# Tuning a helical minibinder against an archaeal protein

The target is a mannose-6-phosphate isomerase type II C-terminal domain-containing protein from unclassified Candidatus Bathyarchaeota. The sequence used here may represent a single domain.

Target sequence: MELTKTEKPWGHELLLGEWRGWRIKILHIAEGHRLSKQYHRAKVEYMFNLNDETWTFIQPFQVHRPAAREGDVTIVELSKGSDDDIVRLADDYGRIEAPAATYEIREDDSIQTSKEVPVHV

The site lies mostly on strands, where the aromatic side chains of Trp19, Trp22, Tyr46, Phe48, Trp55 and Phe57 accompany the aliphatic Leu16, Ile24, Val76 and Leu78. Glu53 and the loop residue Arg20 supply charges.

The 63-residue binder starts as: YTEEDLDPEDDPNDSPKTKRVKKIVKKIVVGLNQRLEENGEDTFTLDEMKELFRFMVARMALI

Predicted complex (target, then binder):
């Protein structure tokens, strides 16, 4: 059995596989790095931070930005929906493809706030 | 369901790494099911939770 590793400017992802419509990944965020400020149009995510064993629920159109402020951060992501529906609102690495004004927003996207994943290691 | 309900088949030959992986995966599977319930989503049956446990343990032990 082989895991798929994808390099990212902030670290890397390990795809564990898909199970009954769930996609399961491990995100490794290097200290001092963070993901883009982003949302997904359809993907529903449950993130479990392995550093502090906390959960974050992310629904479609919810803005989020996981970060590793003090030490590397490892997150288990369990999600349903497309990985190709990301909209980046801000990015430290120049990957902004669509202006924020052009993205679609569902009526319940008010759950935003920059809920960056807390880092304690 | 509890973390003990997920692992009825302890393997005495598990490596120390596998034992650590099983411990964290138990937390993940139980926690996900609890989050699904809190969010009003369909939760897993016990058999599904055991299946997910085995799926994740087999993969995470390779890391």
């Amino acid at each position: 059995m082989e895991l798929t590793k994808t390099e990212k400017p902030w670290g890397h992802e390990l795809l564990l596989g898909e199970w009954r419509g769930w996609r399961i990944k491990i995100l490794h965020i290097a200290e001092g790095h963070r993901l883009s400020k982003q949302y997904h149009r359809a993907k529903v995510e449950y993130m479990f931070n392995l550093n502090d064993e906390t959960w974050t629920f992310i629904q479609p159109f919810q803005v989020h930005r996981p970060a590793a402020r003090e030490g590397d951060v490892t997150i288990v992501e369990l999600s349903k929906g497309s990985d190709d529906d990301i909209v980046r609102l801000a990015d430290d690495y120049g990957r902004i493809e669509a202006p924020a004004a052009t993205y679609e927003i569902r009526e319940d996207d008010s759950i935003q706030t920059s809920k960056e994943v807390p880092v304690h290691v | 369901y509890t973390e003990e309900d997920l692992d009825p088949e302890d393997d005495p030959n598990d490596s120390p790494k596998t034992k650590r992986v099983k411990k964290i995966v138990k937390k993940i599977v139980v926690g996900l099911n609890q989050r699904l319930e809190e969010n009003g989503e369909d939760t897993f049956t016990l058999d599904e939770m055991k299946e997910l446990f085995r799926f994740m343990v087999a993969r995470m032990a390779l890391i």

It meets the site mainly through two helices. Each step applies replacements to the working design, the best so far, and is compared with it. All structures and outcomes here come from computation, with no affinity measured.

## Step 1: p.Phe44Asp, p.Phe55Tyr, p.Arg59Leu and p.Ile63Val

This variant ranks far lower. Asp44 gives up the phenylalanine's packing against target Trp19 and Trp22. In helix 2, Tyr55 hydrogen-bonds to the target's Glu18 backbone but leaves Trp19, while Leu59 loses the arginine's bond to the Leu16 backbone. Val63 no longer reaches target Leu3. Thinner packing probably outweighs the new bond.

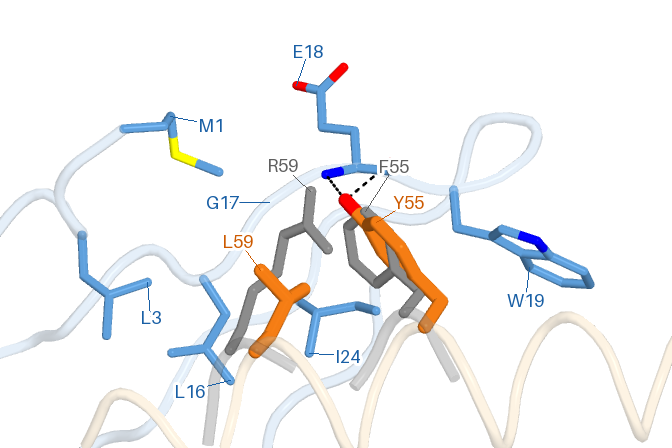
Close-up of p.Phe55Tyr and p.Arg59Leu near target Leu16, Glu18 and Trp19, with old side chains gray, new ones orange and target residues blue. Dashes in these pictures mark polar contacts in a single prediction; the text goes by what most predictions agree on, which may be fewer bonds.

## Step 2: p.Ile28Arg, p.Arg35Gly, p.Phe44Ala and p.Phe55Leu

Predicted binding is sharply reduced. In helix 1, Arg28 finds backbone hydrogen bonds but abandons target Val76 and Leu78, greasy partners better suited to isoleucine. Gly35 has no side chain to lay across target Tyr46 and Trp55, Ala44 loses Trp22, and Leu55 only grazes the strands that phenylalanine covers.

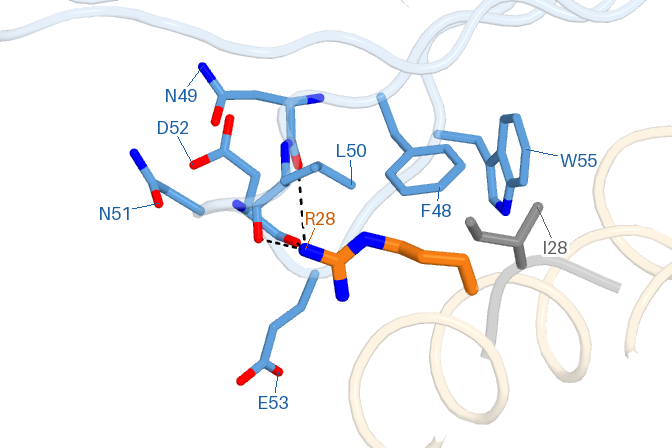
Binder p.Ile28Arg beside target Phe48, Asn49, Glu53 and Trp55.

## Step 3: p.Leu32Phe and p.Glu48Gln

Predicted binding is essentially unchanged, so the working design stays. Phe32 fits among the same target residues as leucine: Trp22, Tyr46, Trp55 and Leu78. In helix 2, neutral Gln48 trades a salt bridge with target Arg20 for simple packing.

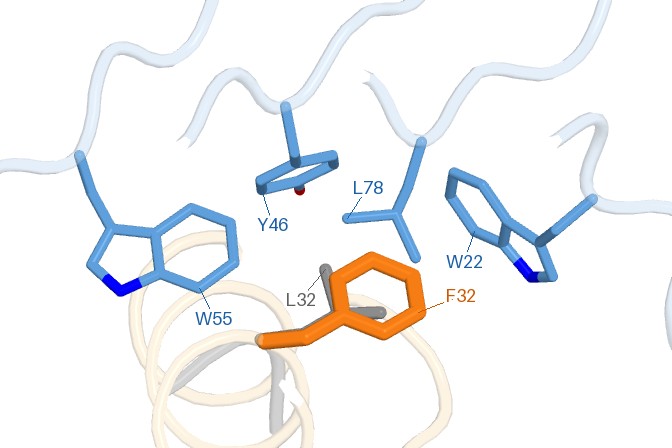
Binder p.Leu32Phe among target Trp22, Tyr46, Trp55 and Leu78.

## Step 4: p.Thr2Ser, p.Leu32Phe and p.Glu48Gln

The calculation favors this trio, and it becomes the working design. Phe32 and Gln48 make the same contacts as in step 3. The only addition, Ser2, sits in a loop with no stable target contact, so the interface does not explain the difference.

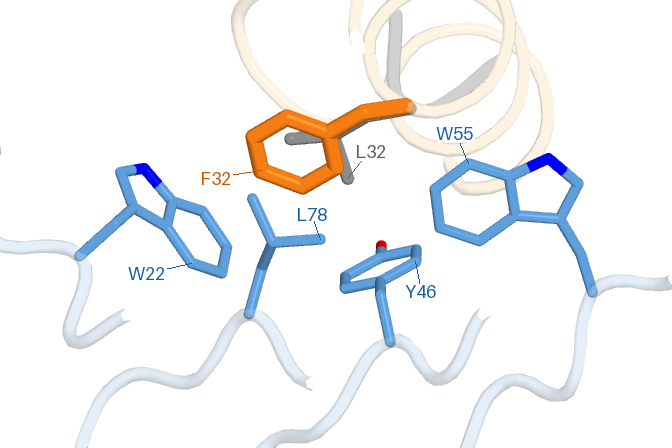
The p.Leu32Phe site with target Trp22, Tyr46, Trp55 and Leu78.

## Step 5: p.Ile28Met, p.Leu36Ile, p.Gln48Leu and p.Phe55Arg

The result is a large predicted loss. Met28 keeps isoleucine's partners and Leu48 touches target Trp19 and Trp22, but the binder shifts. Ile36 leaves target Trp22 and Tyr46 for Phe57, and Arg55 retains only Trp19. Binder Phe32 also slips off Trp22 and Leu78, suggesting that helix 1 is poorly seated.

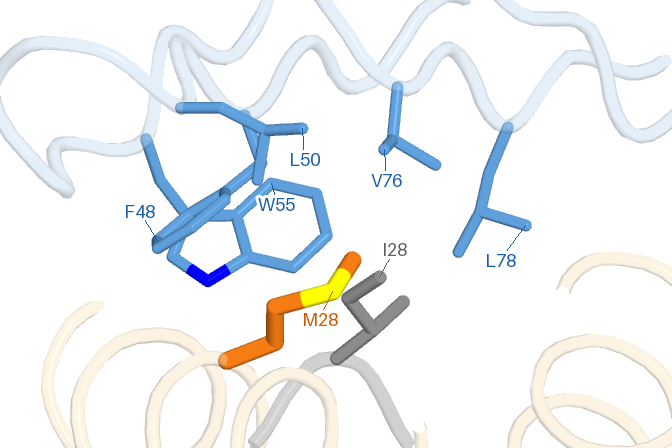
Binder p.Ile28Met near target Phe48, Trp55 and Val76.

## Step 6: p.Lys27Arg, p.Ile28Ala, p.Glu51Trp and p.Phe55Pro

This design is expected to be a much weaker binder. Arg27 preserves the salt bridge to target Glu53, but little Ala28 reaches only Phe48. The pose moves, and neither Trp51 nor Pro55 holds a target contact. Proline, which lacks a backbone amide hydrogen, may also distort helix 2.

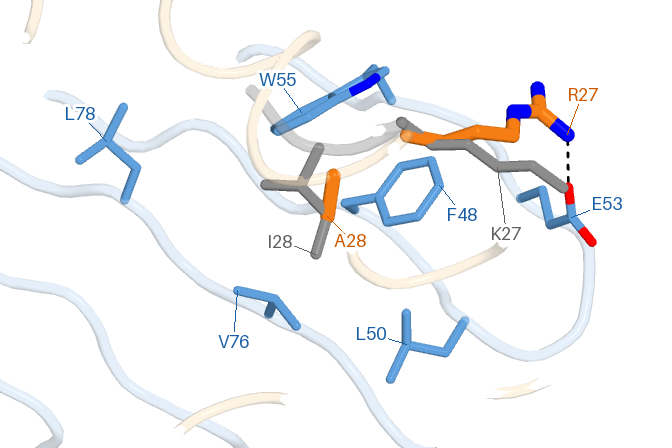
Binder p.Ile28Ala and p.Lys27Arg near target Phe48, Glu53 and Trp55.

## Step 7: p.Asp5Lys and p.Phe44Leu

Predicted binding is improved, and both replacements carry forward. Leu44, in the loop between the helices, rests on target Trp19 as phenylalanine does, so a ring seems unnecessary there. Lys5 reverses a charge away from the interface. Neither adds a contact that would account for the gain.

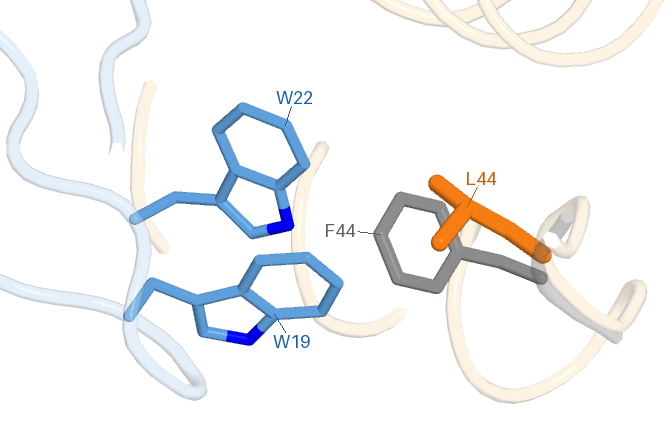
Binder p.Phe44Leu beside target Trp19 and Trp22.

## Step 8: p.Tyr1Phe, p.Glu41Ala, p.Met56Leu and p.Ala61Val

The set ranks higher and becomes the working design. Leu56 keeps methionine's contact with target Ile24 using a less flexible side chain, while Phe1 and Val61 have no lasting target partners. Ala41 gives up a hydrogen bond to target Tyr46, as does binder Asn39. The contacts leave this gain unexplained.

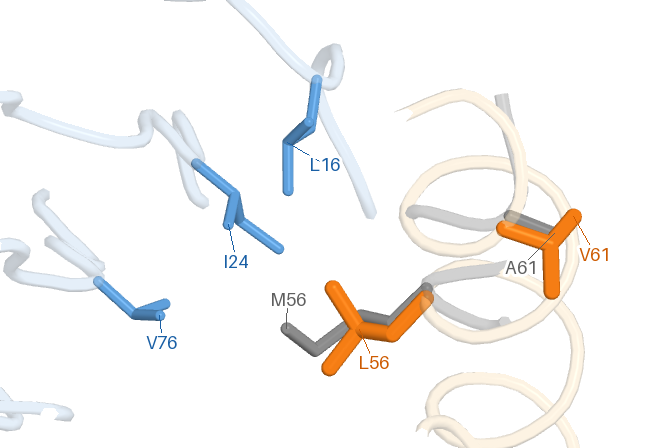
Binder p.Met56Leu and p.Ala61Val, shown with target Leu16, Ile24 and Val76.

## Step 9: p.Lys27Asn and p.Glu51Phe

The calculation disfavors this pair. Asn27 cannot keep lysine's salt bridge to target Glu53. Phe51 touches target Met1, surrendering glutamate's salt bridge to Arg20 and hydrogen bond to Trp19. Losing a charged partner on each helix plausibly explains the drop.

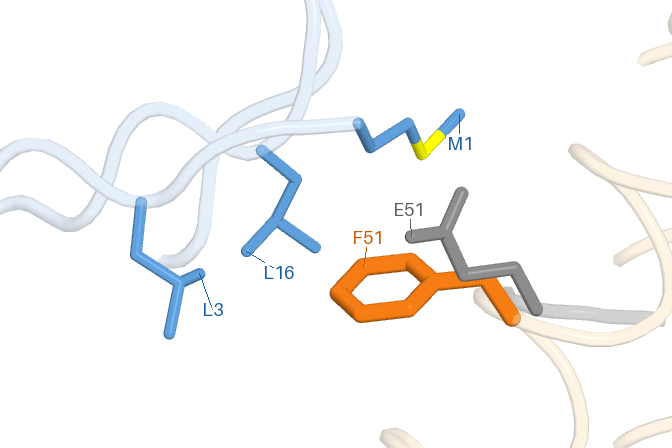
Binder p.Glu51Phe near target Met1, Leu3 and Leu16, with the old binder superimposed on the new pose.

## Step 10: p.Lys27Glu, p.Phe32Met and p.Phe55Gly

Predicted binding falls steeply, and the binder cannot be placed reliably. Judging from the earlier pose, Glu27 would face the like-charged target Glu53, Met32 would take a ring out of the aromatic cluster, and Gly55 would leave target Trp19 and Ile24 less covered.

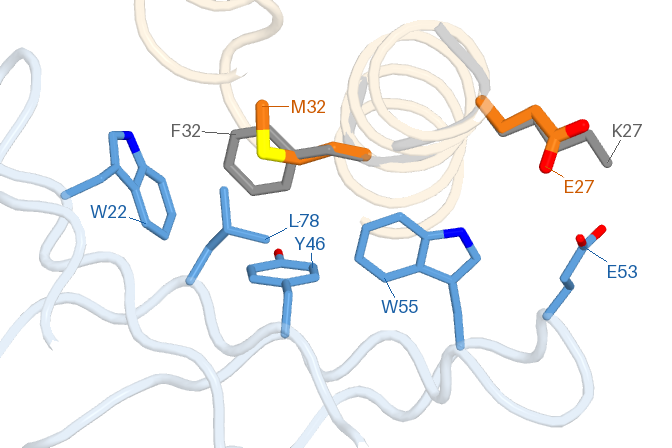
Binder p.Phe32Met and p.Lys27Glu near target Trp22, Glu53 and Trp55, with the variant overlaid on the earlier pose.

## Step 11: p.Leu36Tyr, p.Asn39Leu and p.Arg59Phe

These replacements bring a large predicted loss. Tyr36 keeps target Trp22 but loses Tyr46, and Leu39 touches both instead of Phe57. Phe59 retains arginine's packing partners, yet its ring cannot hydrogen-bond to the target's Leu16 backbone. Binder Phe55 also leaves Glu18 and Trp19, so the added hydrophobic bulk may disturb the fit.

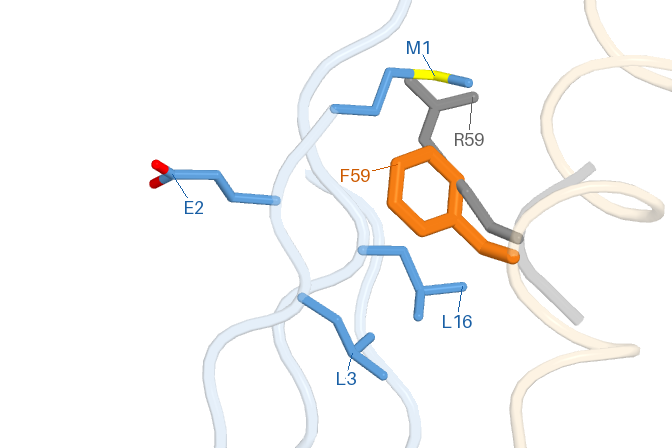
Binder p.Arg59Phe beside target Met1, Leu3 and Leu16.

## Step 12: p.Phe32Tyr, p.Arg35Leu, p.Glu51Arg and p.Phe55Val

The variant ranks far lower, with no trustworthy pose. In the earlier arrangement, Tyr32 would push a hydroxyl into hydrophobic surroundings and Arg51 would confront target Arg20. Leu35 and Val55 both shorten side chains that lie against target aromatics. Any of these could contribute.

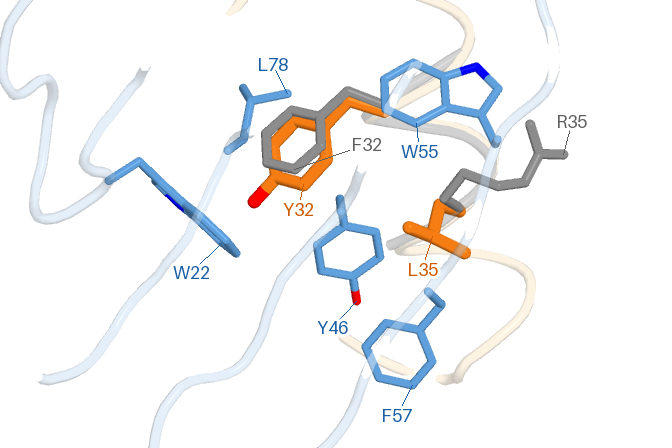
Binder p.Phe32Tyr and p.Arg35Leu near target Trp22, Tyr46 and Trp55, with the variant overlaid on the earlier pose.

## Step 13: p.Phe32Val, p.Glu51Tyr, p.Phe55Ile and p.Leu56Val

A much weaker binder is expected. Val32 loses target Trp22 and Tyr46. As the pose shifts, Tyr51 and Ile55 move from target Trp19 toward Leu16, and Val56 swaps Ile24 for Val76. Valine and isoleucine branch close to the backbone and probably cannot fill the spaces the rings occupied.

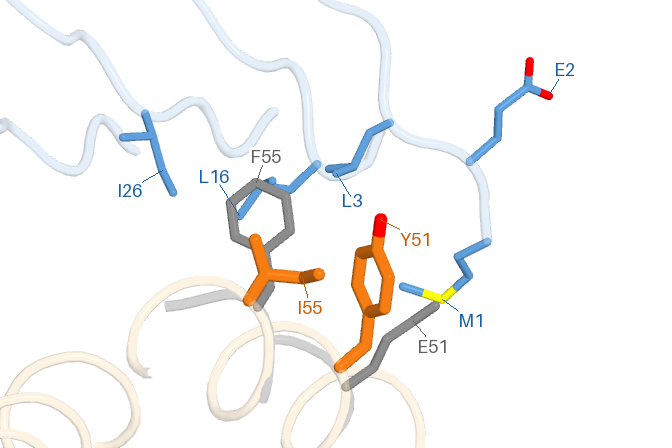
Binder p.Phe55Ile and p.Glu51Tyr near target Met1, Leu3 and Leu16, with the old binder superimposed on the new pose.

## Step 14: p.Ile28Tyr, p.Gly31Lys, p.Leu36Phe and p.Leu52Arg

The calculation strongly disfavors this combination and finds no convincing placement. Every side chain grows: position 28 beside target Phe48, 31 beside Trp55, 36 against Trp22 and Tyr46, and 52 against Trp19. Crowding is a plausible cause, along with new charges on a largely hydrophobic face.

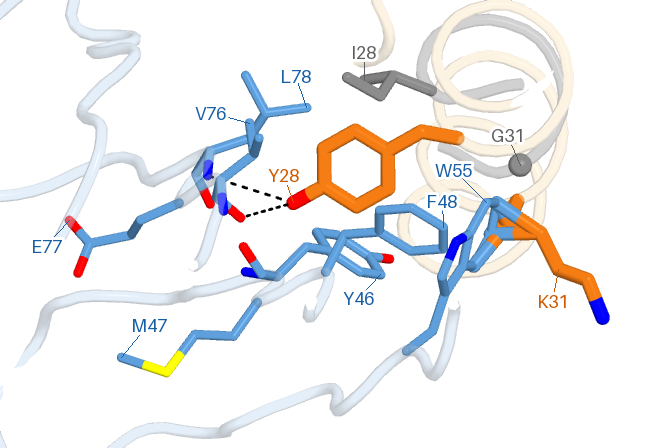
Binder p.Ile28Tyr and p.Gly31Lys with target Tyr46, Phe48 and Trp55.

## Step 15: p.Lys5Asp, p.Leu44Phe, p.Gln48Glu and p.Leu56Met

Restoring these starting residues reduces predicted binding. Glu48 regains its salt bridge with target Arg20, Phe44 and Met56 keep Trp19 and Ile24 respectively, and Asp5 stays off the interface. Binder Asn39 even recovers its bond to target Tyr46, so the contacts offer no reason for the decline.

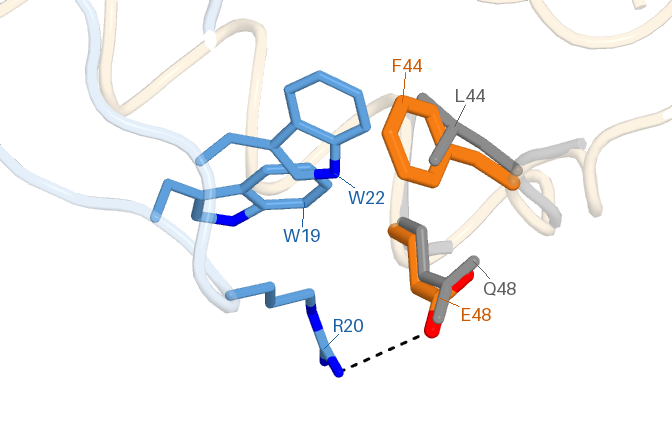
Binder p.Gln48Glu and p.Leu44Phe beside target Trp19, Arg20 and Trp22.

## Step 16: p.Phe1Tyr, p.Gln48Glu and p.Arg59His

This design ranks lower. His59 keeps the hydrogen bond to the target's Leu16 backbone but falls short of Met1, which may matter. Tyr1 has no steady partner. Glu48 again pairs with target Arg20, and again that bridge is not enough to produce a gain.

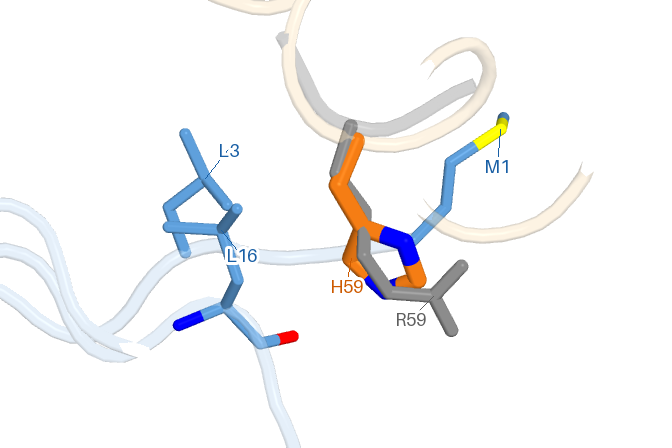
Binder p.Arg59His beside target Met1, Leu3 and Leu16.

## Step 17: p.Lys27Arg, p.Arg35Gln, p.Asn39Met and p.Leu56Phe

Predicted binding holds about level, and the working design is retained. Arg27 maintains the bridge to target Glu53, and Gln35 still lies against Tyr46 and Trp55. Met39 adds target Tyr46, while Phe56 extends to Leu16, Val76 and Leu78. Preserving existing interactions may explain the tolerance, though the extra packing brings no net benefit.

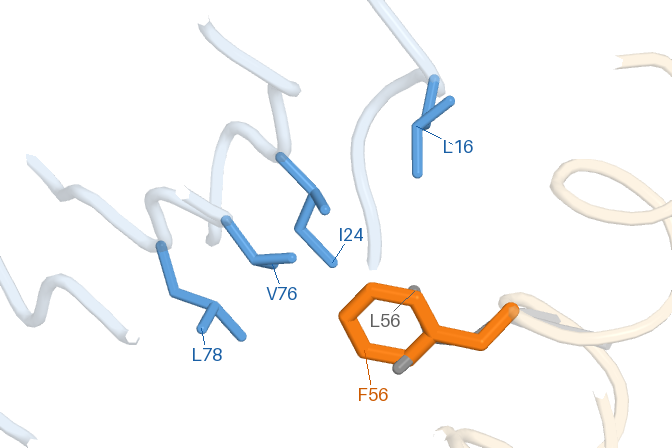
Binder p.Leu56Phe among target Leu16, Ile24, Val76 and Leu78.

## Step 18: p.Gly31Trp, p.Asn39Ser and p.Leu44Val

The predicted loss is large. Trp31 reaches target Phe48, Glu53 and Trp55, but binder Arg35 loses Trp55 and Leu36 loses Tyr46, as though the big ring wedges helix 1 away. Ser39 leaves target Phe57 and merely brushes Tyr46, while Val44 stays on Trp19.

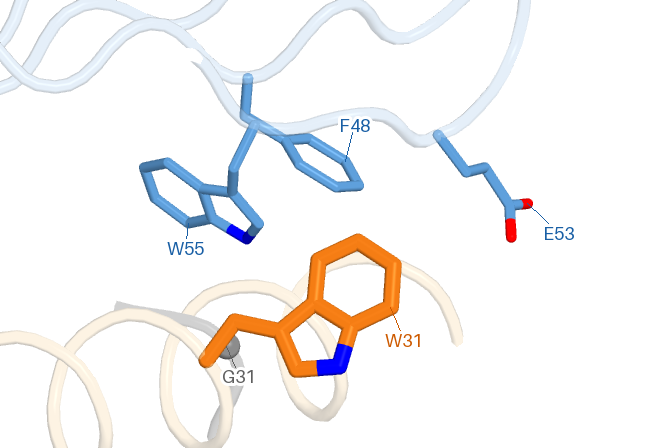
Binder p.Gly31Trp beside target Phe48, Glu53 and Trp55.

## Step 19: p.Glu51Arg and p.Phe55Tyr

The pair ranks far lower. Arg51 loses target Trp19 and Arg20, possibly through charge repulsion, and Tyr55 relocates to Leu3, Leu14 and Ile26. The shift extends to helix 1, where Phe32 leaves target Trp22 and Tyr46.

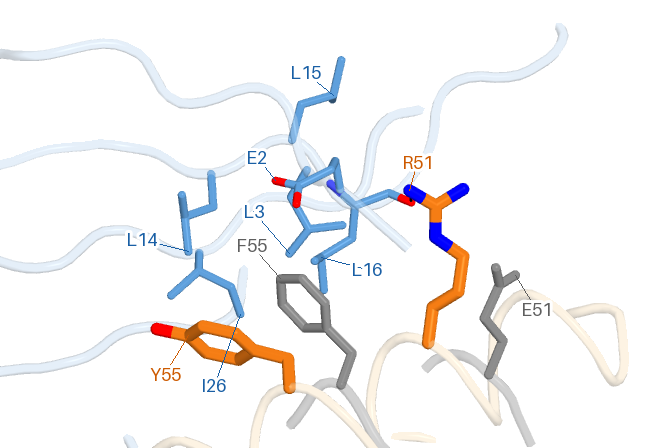
Binder p.Phe55Tyr and p.Glu51Arg near target Leu3, Leu14 and Leu16, with the old binder superimposed on the new pose.

## The final design

The best design comes from step 8 and includes the replacements from steps 4 and 7. It ranks far above the start, with a confidently predicted interface.

Final sequence: FSEEKLDPEDDPNDSPKTKRVKKIVKKIVVGFNQRLEENGADTLTLDQMKELFRFLVARMVLI

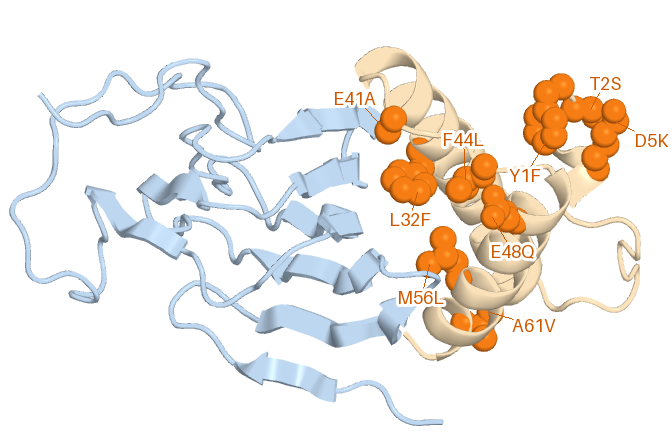
The final complex, with the target pale blue, the binder pale orange and side chains that differ from the start as orange spheres.

## What this target wants from a binder

On helix 1, the predictions favor phenylalanine or leucine at 32 and leucine at 36, against the target's Trp22 and Tyr46 cluster. They also favor isoleucine at 28 beside target Phe48, glycine at 31, and a long side chain, arginine or glutamine, at 35. Lysine or arginine at 27 complements target Glu53.

On helix 2, they favor Phe55 over target Trp19 and Ile24, Glu51 paired with target Arg20, and Arg59 reaching both Met1 and the Leu16 backbone. Hydrophobic residues suit binder positions 44, 52 and 56, while position 48 needs no charge.

The calculations argue against replacing Phe55, Glu51 or Ile28, enlarging Gly31, or putting like charges opposite target Glu53 and Arg20. Because those replacements always come with others, their individual costs remain uncertain. Extra contacts alone are a poor guide: the predicted gains come from sets that keep the central packing and also change residues away from the interface.